# Reshaping a helical minibinder against a phage integrase

The target is a phage integrase family protein from Enterobacteriaceae, possibly just one domain of it. The binder is a 67-residue minibinder with two helices joined by a loop.

Target sequence: MMTNNSLSALASEQIRASANGYSFLLYDTSWTLDRNITINLADIHYYLPDGSLDGCLRTLAFYASNRSSSHTKNIFERFQHMLRKTGAREITDIVLINYRSMLSPATEWYLATIRGFLRSWHELGYPGISKEVIRLLDGWTLKGNRKGGCG

Starting binder: MSKKNLSKKEQLEEAEEEARKNFRIGLKKFKKFAKEKGFSEELYKKTVSEIRKAFKNFMADLRASYA

Predicted structure:
Amino acid sequence: MMTNNSLSALASEQIRASANGYSFLLYDTSWTLDRNITINLADIHYYLPDGSLDGCLRTLAFYASNRSSSHTKNIFERFQHMLRKTGAREITDIVLINYRSMLSPATEWYLATIRGFLRSWHELGYPGISKEVIRLLDGWTLKGNRKGGCG
Amino acid sequence: MSKKNLSKKEQLEEAEEEARKNFRIGLKKFKKFAKEKGFSEELYKKTVSEIRKAFKNFMADLRASYA
Repeated sequence: MMTNNSLSALASEQIRASANGYSFLLYDTSWTLDRNITINLADIHYYLPDGSLDGCLRTLAFYASNRSSSHTKNIFERFQHMLRKTGAREITDIVLINYRSMLSPATEWYLATIRGFLRSWHELGYPGISKEVIRLLDGWTLKGNRKGGCG
Repeated sequence: MSKKNLSKKEQLEEAEEEARKNFRIGLKKFKKFAKEKGFSEELYKKTVSEIRKAFKNFMADLRASYA
């Protein structure tokens, strides 16, 4: 089958970042979100290559288009931290329980950030996040923010 | 050597072996994913190169964590 350079550009989908004048290809390993922020997703590509990779990238792209670049970077880095700490290839309730046990008081709220990301992933309808995982997360009392939290 | 309790060195060796196994599985599945999504040859080769670089960096960090 002939290589389709036009299809590759289209299949990678050009995504417009929320910062004016910035865009990236969905399947690139490096997304430049604004003049100061670039994220490297290379390890995500080998952690989650089954149907989960596409859902992860599309959910993160949703944030890249609809939230500040620094917020998107923070979400990505907290999710990446979970994958690295747990060695997870799938996002399961056991993975999340394990990750929670690895957090310190200074990092406990990372899981609240990850919960929001996983909820968005599930709500957008991409595969990779089961209703059981969402049910687990919804049952947890997590400290969202120190002092400044609204909850 | 008996496997009663793992030394730090033995823990690192097991972590490294597990990481290498997971990497090879992940890379093989990524190759299938890339074909399914219609990656160009150029995008595929660039992506694999970046994946290998990320894994080398991860392995270095893993070793440093047991130092």

The site centres on a helical stretch of the target bearing Ala42, Asp43, His45, Tyr46 and Tyr47, followed by Leu48, Pro49, Asp50, Leu53 and Asp54. A loop supplies Tyr27, Asp28 and Thr29, and Arg58, Arg84 and Arg89 complete the surroundings.

All structures and binding changes here are computed predictions, with nothing measured. Each trial makes its substitutions in the running best, which at first is the starting binder.

## Trial 1: Thr47 to Ile, Ala54 to Gly

Versus the running best, Thr47 to Ile with Ala54 to Gly is predicted to bind far worse. On the binder's second helix, Thr47 rests against target Thr29 and His45, and Ala54 against target Asp43. The variant has no reliable pose. Losing a hydroxyl and adding a flexible glycine may be too much for this particular interface.

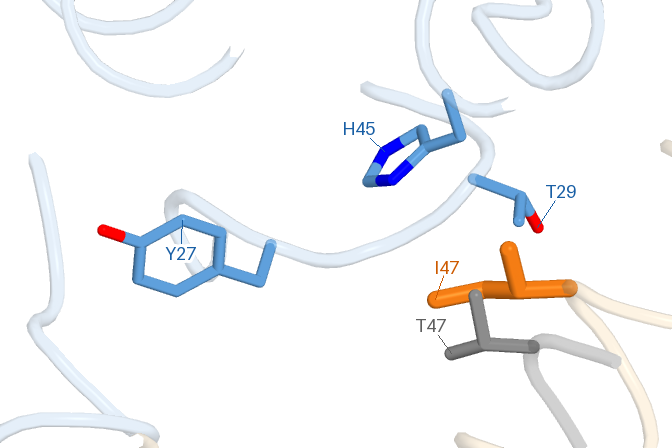
Thr47 to Ile near target Tyr27, Thr29 and His45, with the old side chain gray, the new one orange and the target's residues blue. Only one of the repeated predictions is pictured each time, with dashes for its possible hydrogen bonds; the text counts only contacts that most of the models share.

## Trial 2: Phe33 to Trp, Phe55 to Leu

With Phe33 to Trp and Phe55 to Leu, the binder is predicted to fall far short of the running best. Phe33, on the first helix, nestles against target Tyr27, Leu53 and Asp54, while Phe55 grazes target Tyr46. One ring grows and the other disappears, and without a dependable pose their effects cannot be separated.

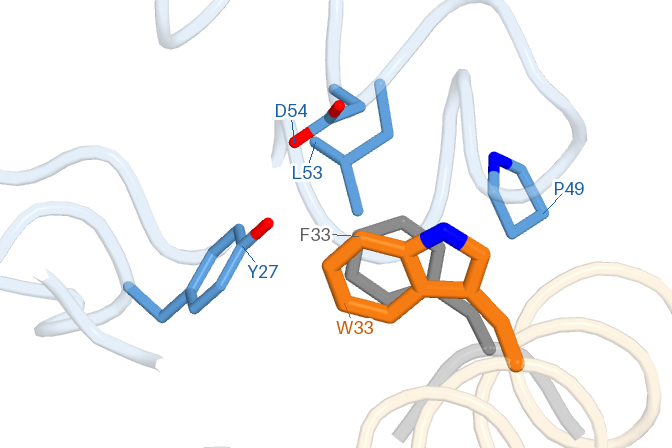
Phe33 to Trp, overlaid on the earlier pose, with target Tyr27, Pro49, Leu53 and Asp54.

## Trial 3: Gly26 to Phe, Phe33 to Met

Built into the running best, Gly26 to Phe and Phe33 to Met greatly loosen predicted binding. Gly26 lies on the first helix, just within reach of target Tyr46, Pro49 and Arg89, so a ring might crowd them. Methionine meanwhile removes the flat face presented to target Tyr27. No convincing complex emerges.

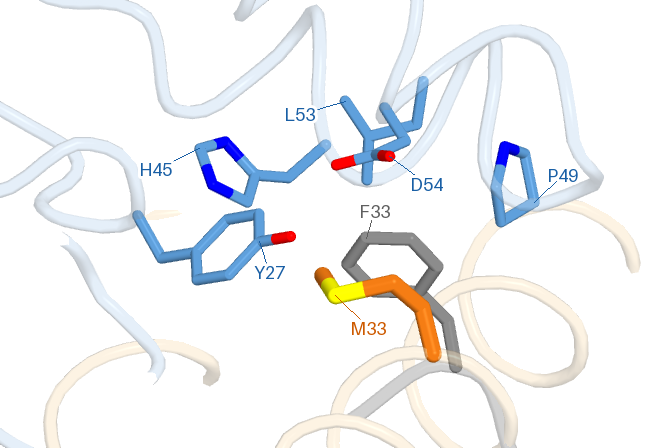
Phe33 to Met, overlaid on the earlier pose, with target Tyr27, His45, Pro49, Leu53 and Asp54.

## Trial 4: Phe30 to Ser, Ile51 to Thr

Following Phe30 to Ser and Ile51 to Thr, the target is expected to be bound far less well. Both original residues lean on target His45, one from each helix, and Ile51 also meets target Tyr46. Small polar replacements probably leave that patch poorly covered, and the docking becomes uncertain.

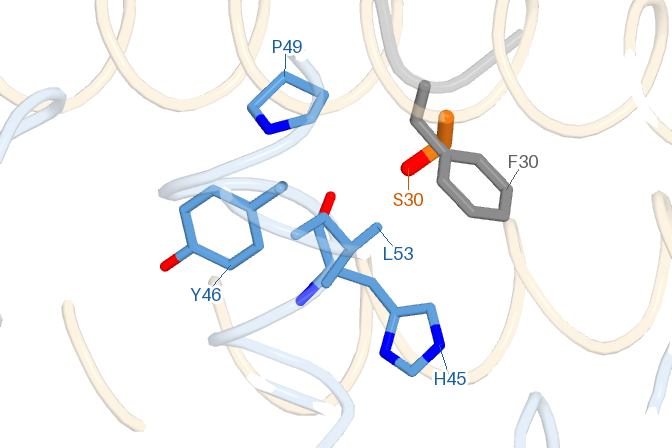
Phe30 to Ser, overlaid on the earlier pose, with target His45, Tyr46, Pro49 and Leu53.

## Trial 5: Leu43 to Glu, Phe55 to Gln

The consequence of Leu43 to Glu and Phe55 to Gln is much weaker predicted binding. Leu43, early in the second helix, skims target Ser12, Tyr27 and Asp28, and a glutamate could repel that aspartate. Glutamine also removes the ring beside target Tyr46. No trustworthy pose is available to test either explanation.

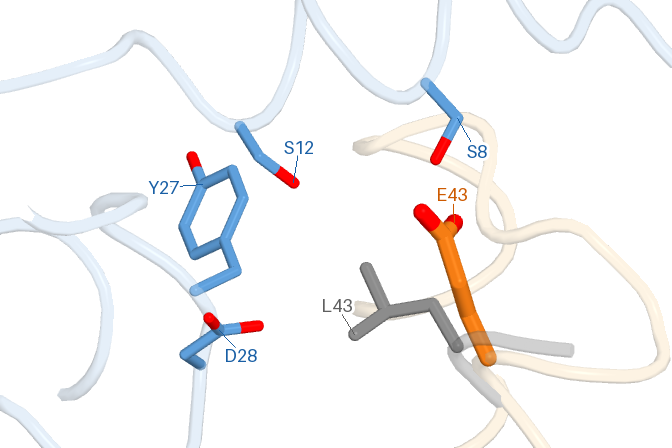
Leu43 to Glu, overlaid on the earlier pose, with target Ser8, Ser12, Tyr27 and Asp28.

## Trial 6: Gly26 to Leu, Phe33 to Trp

For the variant with Gly26 to Leu and Phe33 to Trp, predicted affinity declines steeply. Both add bulk to the first helix, near target Tyr46 and Tyr27 respectively, and the binder finds no clear placement. Both attempts to fill position 26 have now accompanied large losses, hinting at limited room.

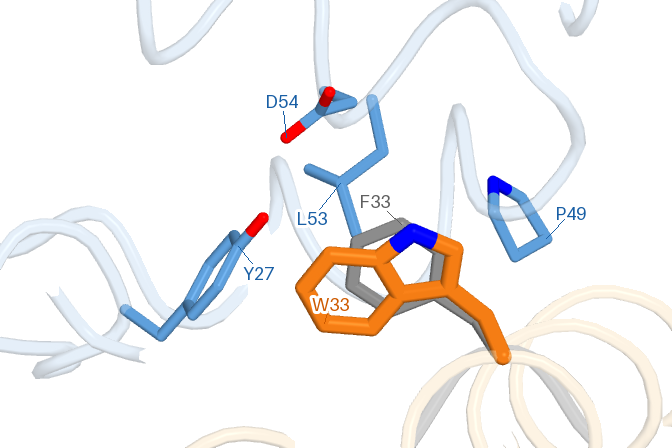
Phe33 to Trp, overlaid on the earlier pose, beside target Tyr27, Pro49, Leu53 and Asp54.

## Trial 7: Asn22 to Gln, Phe39 to Val, Glu41 to Tyr

Against the running best, Asn22 to Gln, Phe39 to Val and Glu41 to Tyr together bind far worse in the prediction. Asn22 has a backbone hydrogen bond with target Arg89, the loop residue Phe39 sits against target Tyr27, and Glu41 has no lasting contact. The new pose is unresolved, though losing aromatic packing on Tyr27 is a plausible cost.

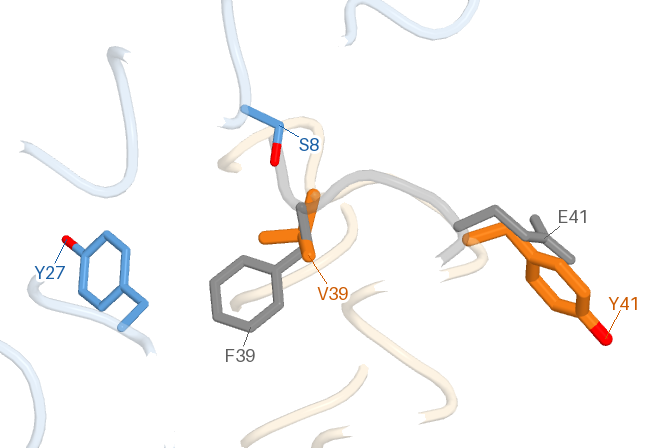
Phe39 to Val and Glu41 to Tyr, overlaid on the earlier pose, with target Ser8 and Tyr27.

## Trial 8: Ala54 to Gly, Phe55 to Tyr

Carrying Ala54 to Gly and Phe55 to Tyr, the binder is predicted to underperform the running best by a wide margin. These neighbours face target Asp43 and Tyr46, and one loses a methyl as the other gains a hydroxyl. The variant cannot be placed reliably, and the old contacts do not explain so large a drop.

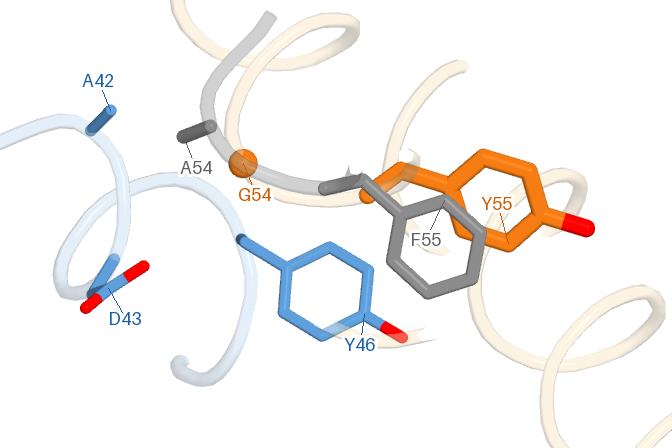
Ala54 to Gly and Phe55 to Tyr near target Ala42, Asp43 and Tyr46.

## Trial 9: Ile25 to Ala, Phe58 to Trp

Introducing Ile25 to Ala and Phe58 to Trp loosens modelled binding considerably. Ile25 presses against target Arg89, which alanine only just reaches. On the second helix, Phe58 brushes target Tyr46 and Tyr47, whereas tryptophan settles against target Arg84. Binder Lys46 gains a salt bridge to target Asp28, but the new contacts apparently do not make up for the changes.

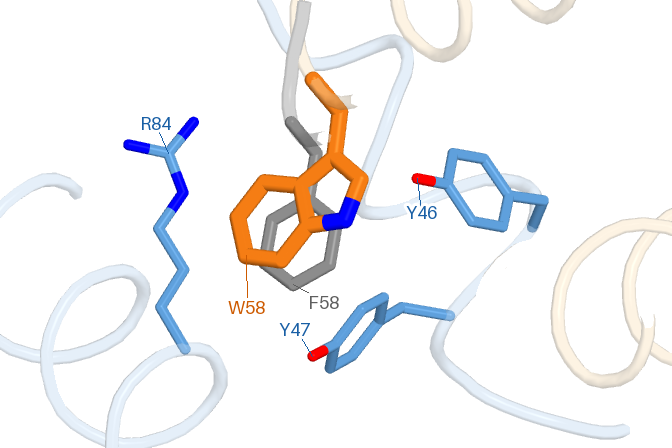
Phe58 to Trp with target Tyr46, Tyr47 and Arg84.

## Trial 10: Phe30 to Arg, Lys53 to Glu, Ala54 to Gly

After Phe30 to Arg, Lys53 to Glu and Ala54 to Gly, the target is predicted to be held far more weakly. The residues touching target His45 and Asp43 both change, and no credible pose remains. Lys53 has no stable contact, but reversing its charge could be unwelcome near an aspartate-rich site. No single substitution can be blamed.

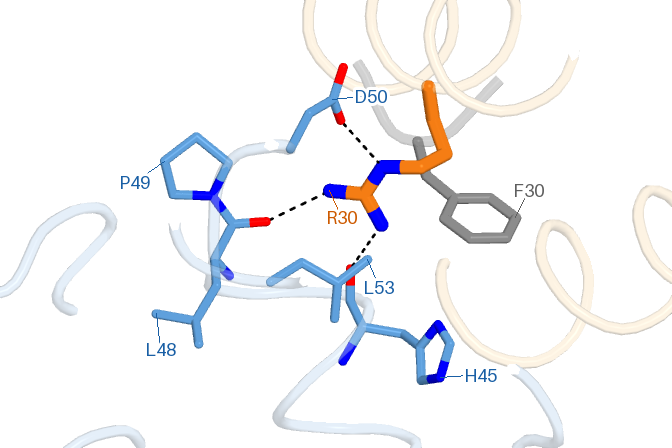
Phe30 to Arg among target His45, Leu48, Pro49, Asp50 and Leu53.

## Trial 11: Phe33 to Trp, Glu36 to Arg, Leu43 to Gln

The result of Phe33 to Trp, Glu36 to Arg and Leu43 to Gln is stronger predicted binding. Trp33 keeps phenylalanine's contacts with target Tyr27 and Leu53, trading Asp54 for Pro49. Arg36 lightly reaches target Pro49 and Asp50, where glutamate had no steady partner, and its positive charge should suit the aspartate. Gln43 skims target Ala11 and Tyr27.

Elsewhere, binder Phe58 gains packing on target Arg84 and binder Thr47 eases off target Thr29. Trp33 also appeared in two large losses, so its companions evidently matter. All three substitutions carry forward into the new running best.

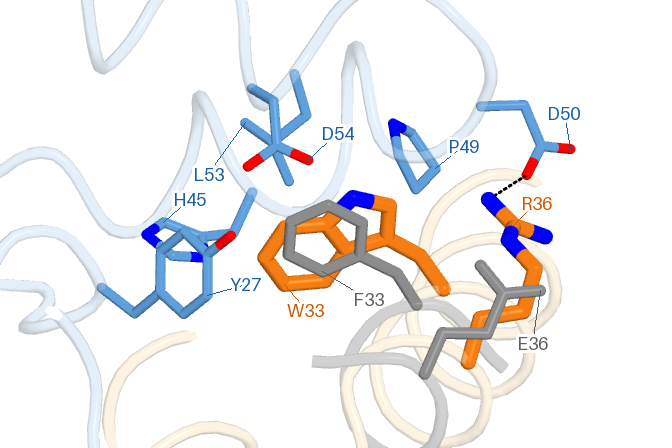
Phe33 to Trp and Glu36 to Arg with target Tyr27, His45, Pro49, Asp50, Leu53 and Asp54.

## Trial 12: Gly26 to Leu, Thr47 to Ile

With Gly26 to Leu and Thr47 to Ile, computed affinity falls sharply. Thr47 now only grazes target Thr29 and His45, while Gly26 still lies near target Tyr46, Pro49 and Arg89. The docking is again uncertain, consistent with the idea that glycine lets the first helix approach closely.

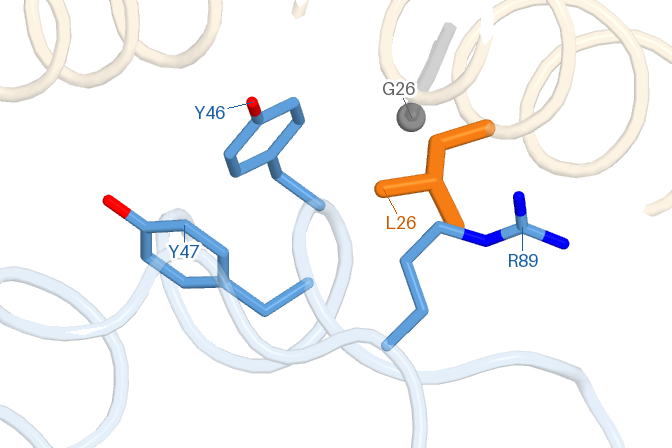
Gly26 to Leu near target Tyr46, Tyr47 and Arg89.

## Trial 13: Lys29 to Ala, Phe39 to Tyr

Compared with the running best, Lys29 to Ala plus Phe39 to Tyr is expected to bind much worse. Alanine removes a positive charge and the long chain lying against target Pro49. Tyrosine keeps the ring facing target Tyr27 but adds a hydroxyl that may be hard to accommodate. No firm pose distinguishes these possibilities.

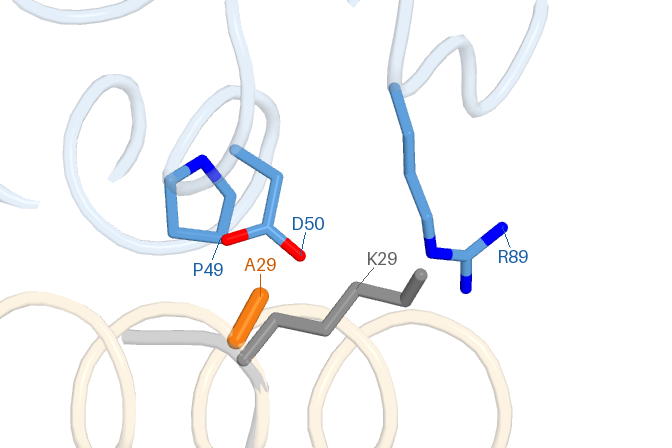
Lys29 to Ala, overlaid on the earlier pose, with target Pro49, Asp50 and Arg89.

## Trial 14: Leu27 to Phe, Ala54 to Phe

Given Leu27 to Phe and Ala54 to Phe, the binder trails the running best by a long way in the prediction. Leu27 just touches target Tyr46, and Ala54 now fits against target Ala42. A gap between two alanines is unlikely to hold a phenyl ring, although the lack of a reliable pose leaves this an inference.

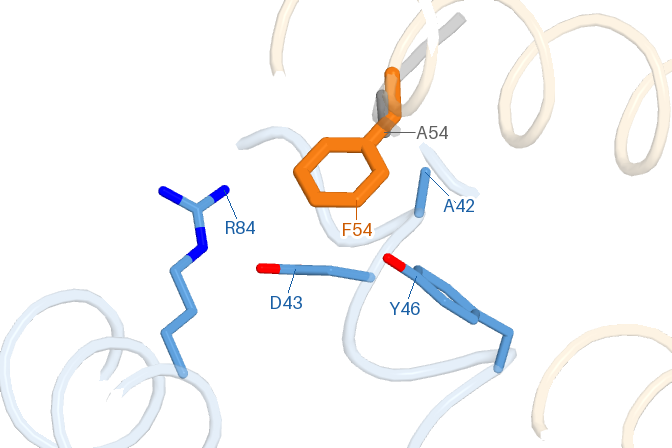
Ala54 to Phe with target Ala42, Asp43, Tyr46 and Arg84.

## Trial 15: Ser40 to Met, Gln43 to Asn

Placed in the running best, Ser40 to Met and Gln43 to Asn markedly loosen predicted binding, leaving no well-defined complex. Ser40 grazes target Ser8, and Gln43 grazes target Ala11 and Tyr27. Such faint contacts do not explain the loss. Serine can cap the start of a helix, so the binder's own shape may be involved.

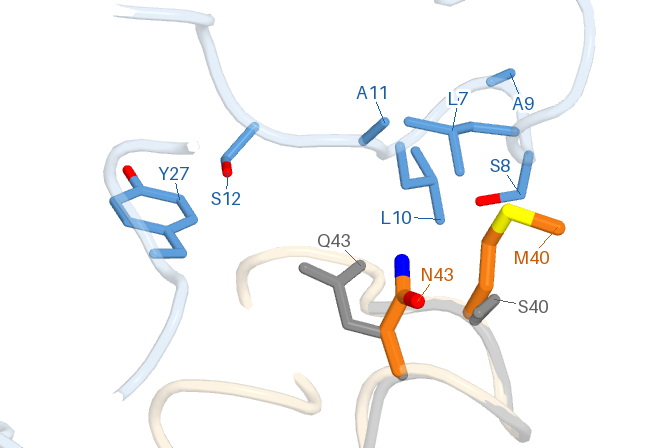
Gln43 to Asn and Ser40 to Met, overlaid on the earlier pose, with target Leu7 through Ser12 and Tyr27.

## Trial 16: Phe30 to Arg, Glu50 to Ala

Following Phe30 to Arg and Glu50 to Ala, the target is predicted to be bound far better. Phe30 simply rested on target His45. Arg30 hydrogen bonds to the backbone of target His45 and Leu48 and forms a salt bridge with target Asp50, a good use of its charged, donor-rich tip. Ala50 retains the contact with target Thr29, adds Ala42 and removes a negative charge.

The pose shifts. Binder Ala54 and Phe58 now press on target Tyr46, while binder Ile25, Lys29 and Phe58 release target Arg89, Pro49 and Arg84 respectively. Binder Lys37 also nears the like-charged target Arg58. Arg30 was part of a large loss in trial 10, so the credit belongs to the pair in this background. Both substitutions join the running best.

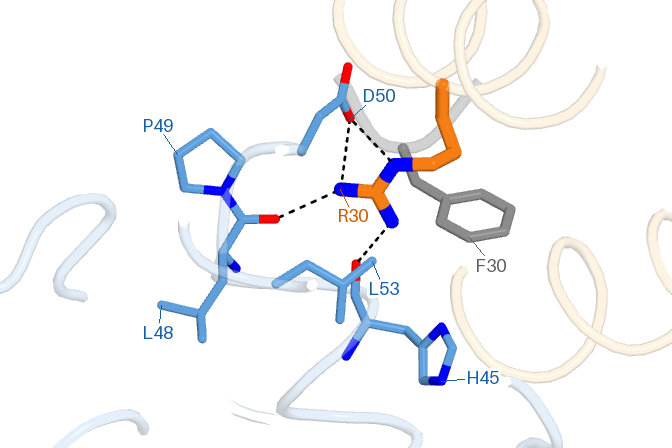
Phe30 to Arg with target His45, Leu48, Pro49, Asp50 and Leu53.

## Trial 17: Phe39 to Tyr, Ala50 to Arg, Phe55 to Val

The effect of Phe39 to Tyr, Ala50 to Arg and Phe55 to Val is greatly weakened binding in the prediction. Phe39 now contacts target Ala11 and Tyr27, Ala50 tucks against target Thr29 and Ala42, and Phe55 leans on target Tyr46. Arginine may be too long for its space and valine too short, but no dependable pose confirms this.

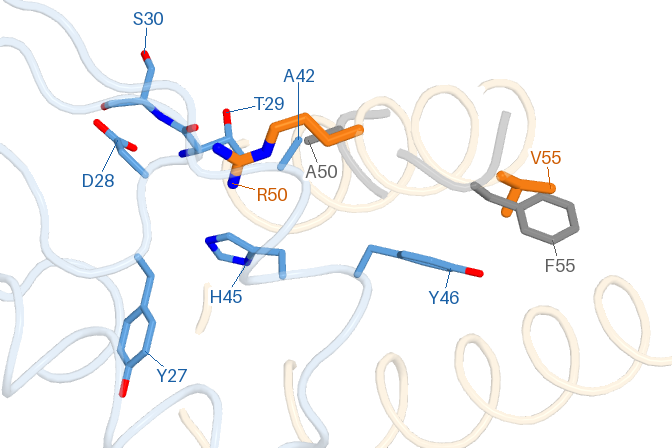
Ala50 to Arg and Phe55 to Val, overlaid on the earlier pose, with target Tyr27 through Ser30, Ala42, His45 and Tyr46.

## Trial 18: Glu16 to Gln, Phe58 to His

For the variant with Glu16 to Gln and Phe58 to His, predicted affinity improves. His58 keeps phenylalanine's packing on target Tyr46 and Tyr47 and adds a hydrogen bond to Tyr46, something a plain phenyl ring cannot offer. Binder Arg30 gains contact with target Leu53, while binder Phe23 leaves Tyr46.

Position 16 has no steady contact before or after. That makes histidine the likelier contributor, though removing a negative charge could also help. Both substitutions are kept in the running best.

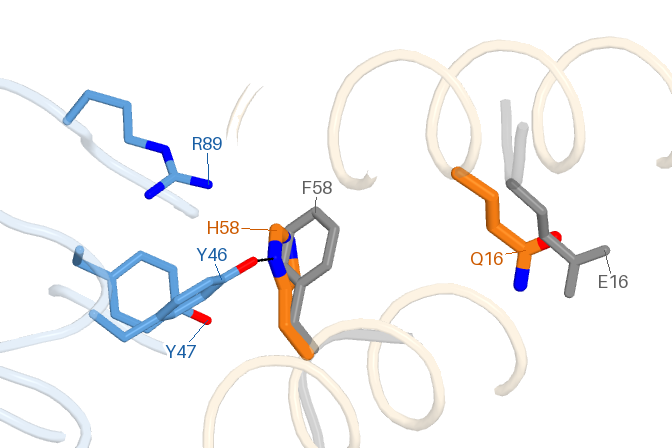
Phe58 to His and Glu16 to Gln with target Tyr46, Tyr47 and Arg89.

## Trial 19: Thr47 to Ile, Ala54 to Gly

Versus the running best, Thr47 to Ile with Ala54 to Gly is predicted to bind about equally well. Ile47 skims target Tyr27, Thr29 and His45 just as threonine does, while Gly54 has only a light touch on target Ala42, Asp43 and Tyr46.

Binder Lys53 gains contact with target Ala42, and binder Asn57 hydrogen bonds to target Asp43 and rests on Arg84. In exchange, binder Arg30 and Lys37 lose packing on target Leu53 and Tyr27, and binder Lys46 loses its salt bridge to target Asp28. This same pair was very costly in trial 1, suggesting that the interface has become more forgiving. Neither substitution is kept.

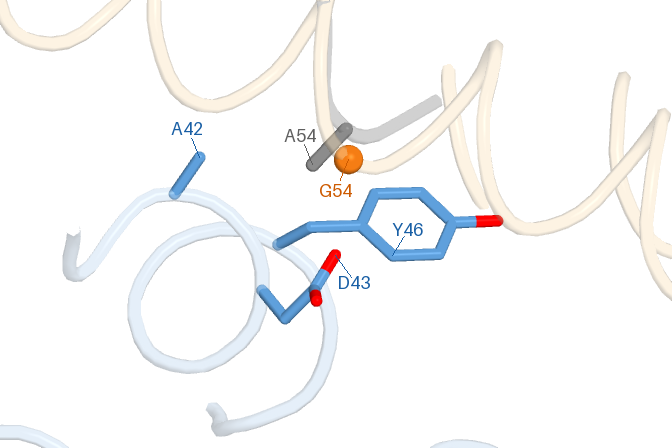
Ala54 to Gly with target Ala42, Asp43 and Tyr46.

## The resulting design

The overall best comes from trial 18, with a confidently modelled interface and far better predicted binding than the start. It carries Glu16 to Gln, Phe30 to Arg, Phe33 to Trp, Glu36 to Arg, Leu43 to Gln, Glu50 to Ala and Phe58 to His.

Final binder: MSKKNLSKKEQLEEAQEEARKNFRIGLKKRKKWAKRKGFSEEQYKKTVSAIRKAFKNHMADLRASYA

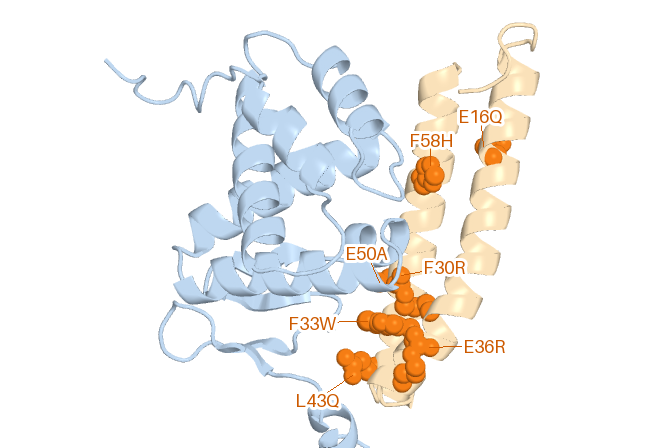
The whole final complex, with the target pale blue, the binder pale orange and side chains that differ from the start as orange spheres.

## What this target wants from a binder

On the first helix and loop, the predictions favor positive charges alongside aromatic rings. Binder Arg30 engages target Asp50 and the backbone of His45 and Leu48. Binder Trp33 and Phe39 cover target Tyr27, and binder Lys37 hydrogen bonds to it while pairing with target Asp54.

On the second helix, they favor small residues at binder positions 50 and 54 against target Ala42, hydrophobic Ile51 and Phe55 against target Tyr46, and a compact, hydrogen-bonding ring at 58. Binder Lys46 and Asp61 add salt bridges to target Asp28 and Arg84.

The predictions argue against bulk at binder positions 26 and 54, arginine at 50, and replacing Phe39 or Phe55. Since every substitution arrived with others, and several fared differently in different company, these preferences are best applied as a set.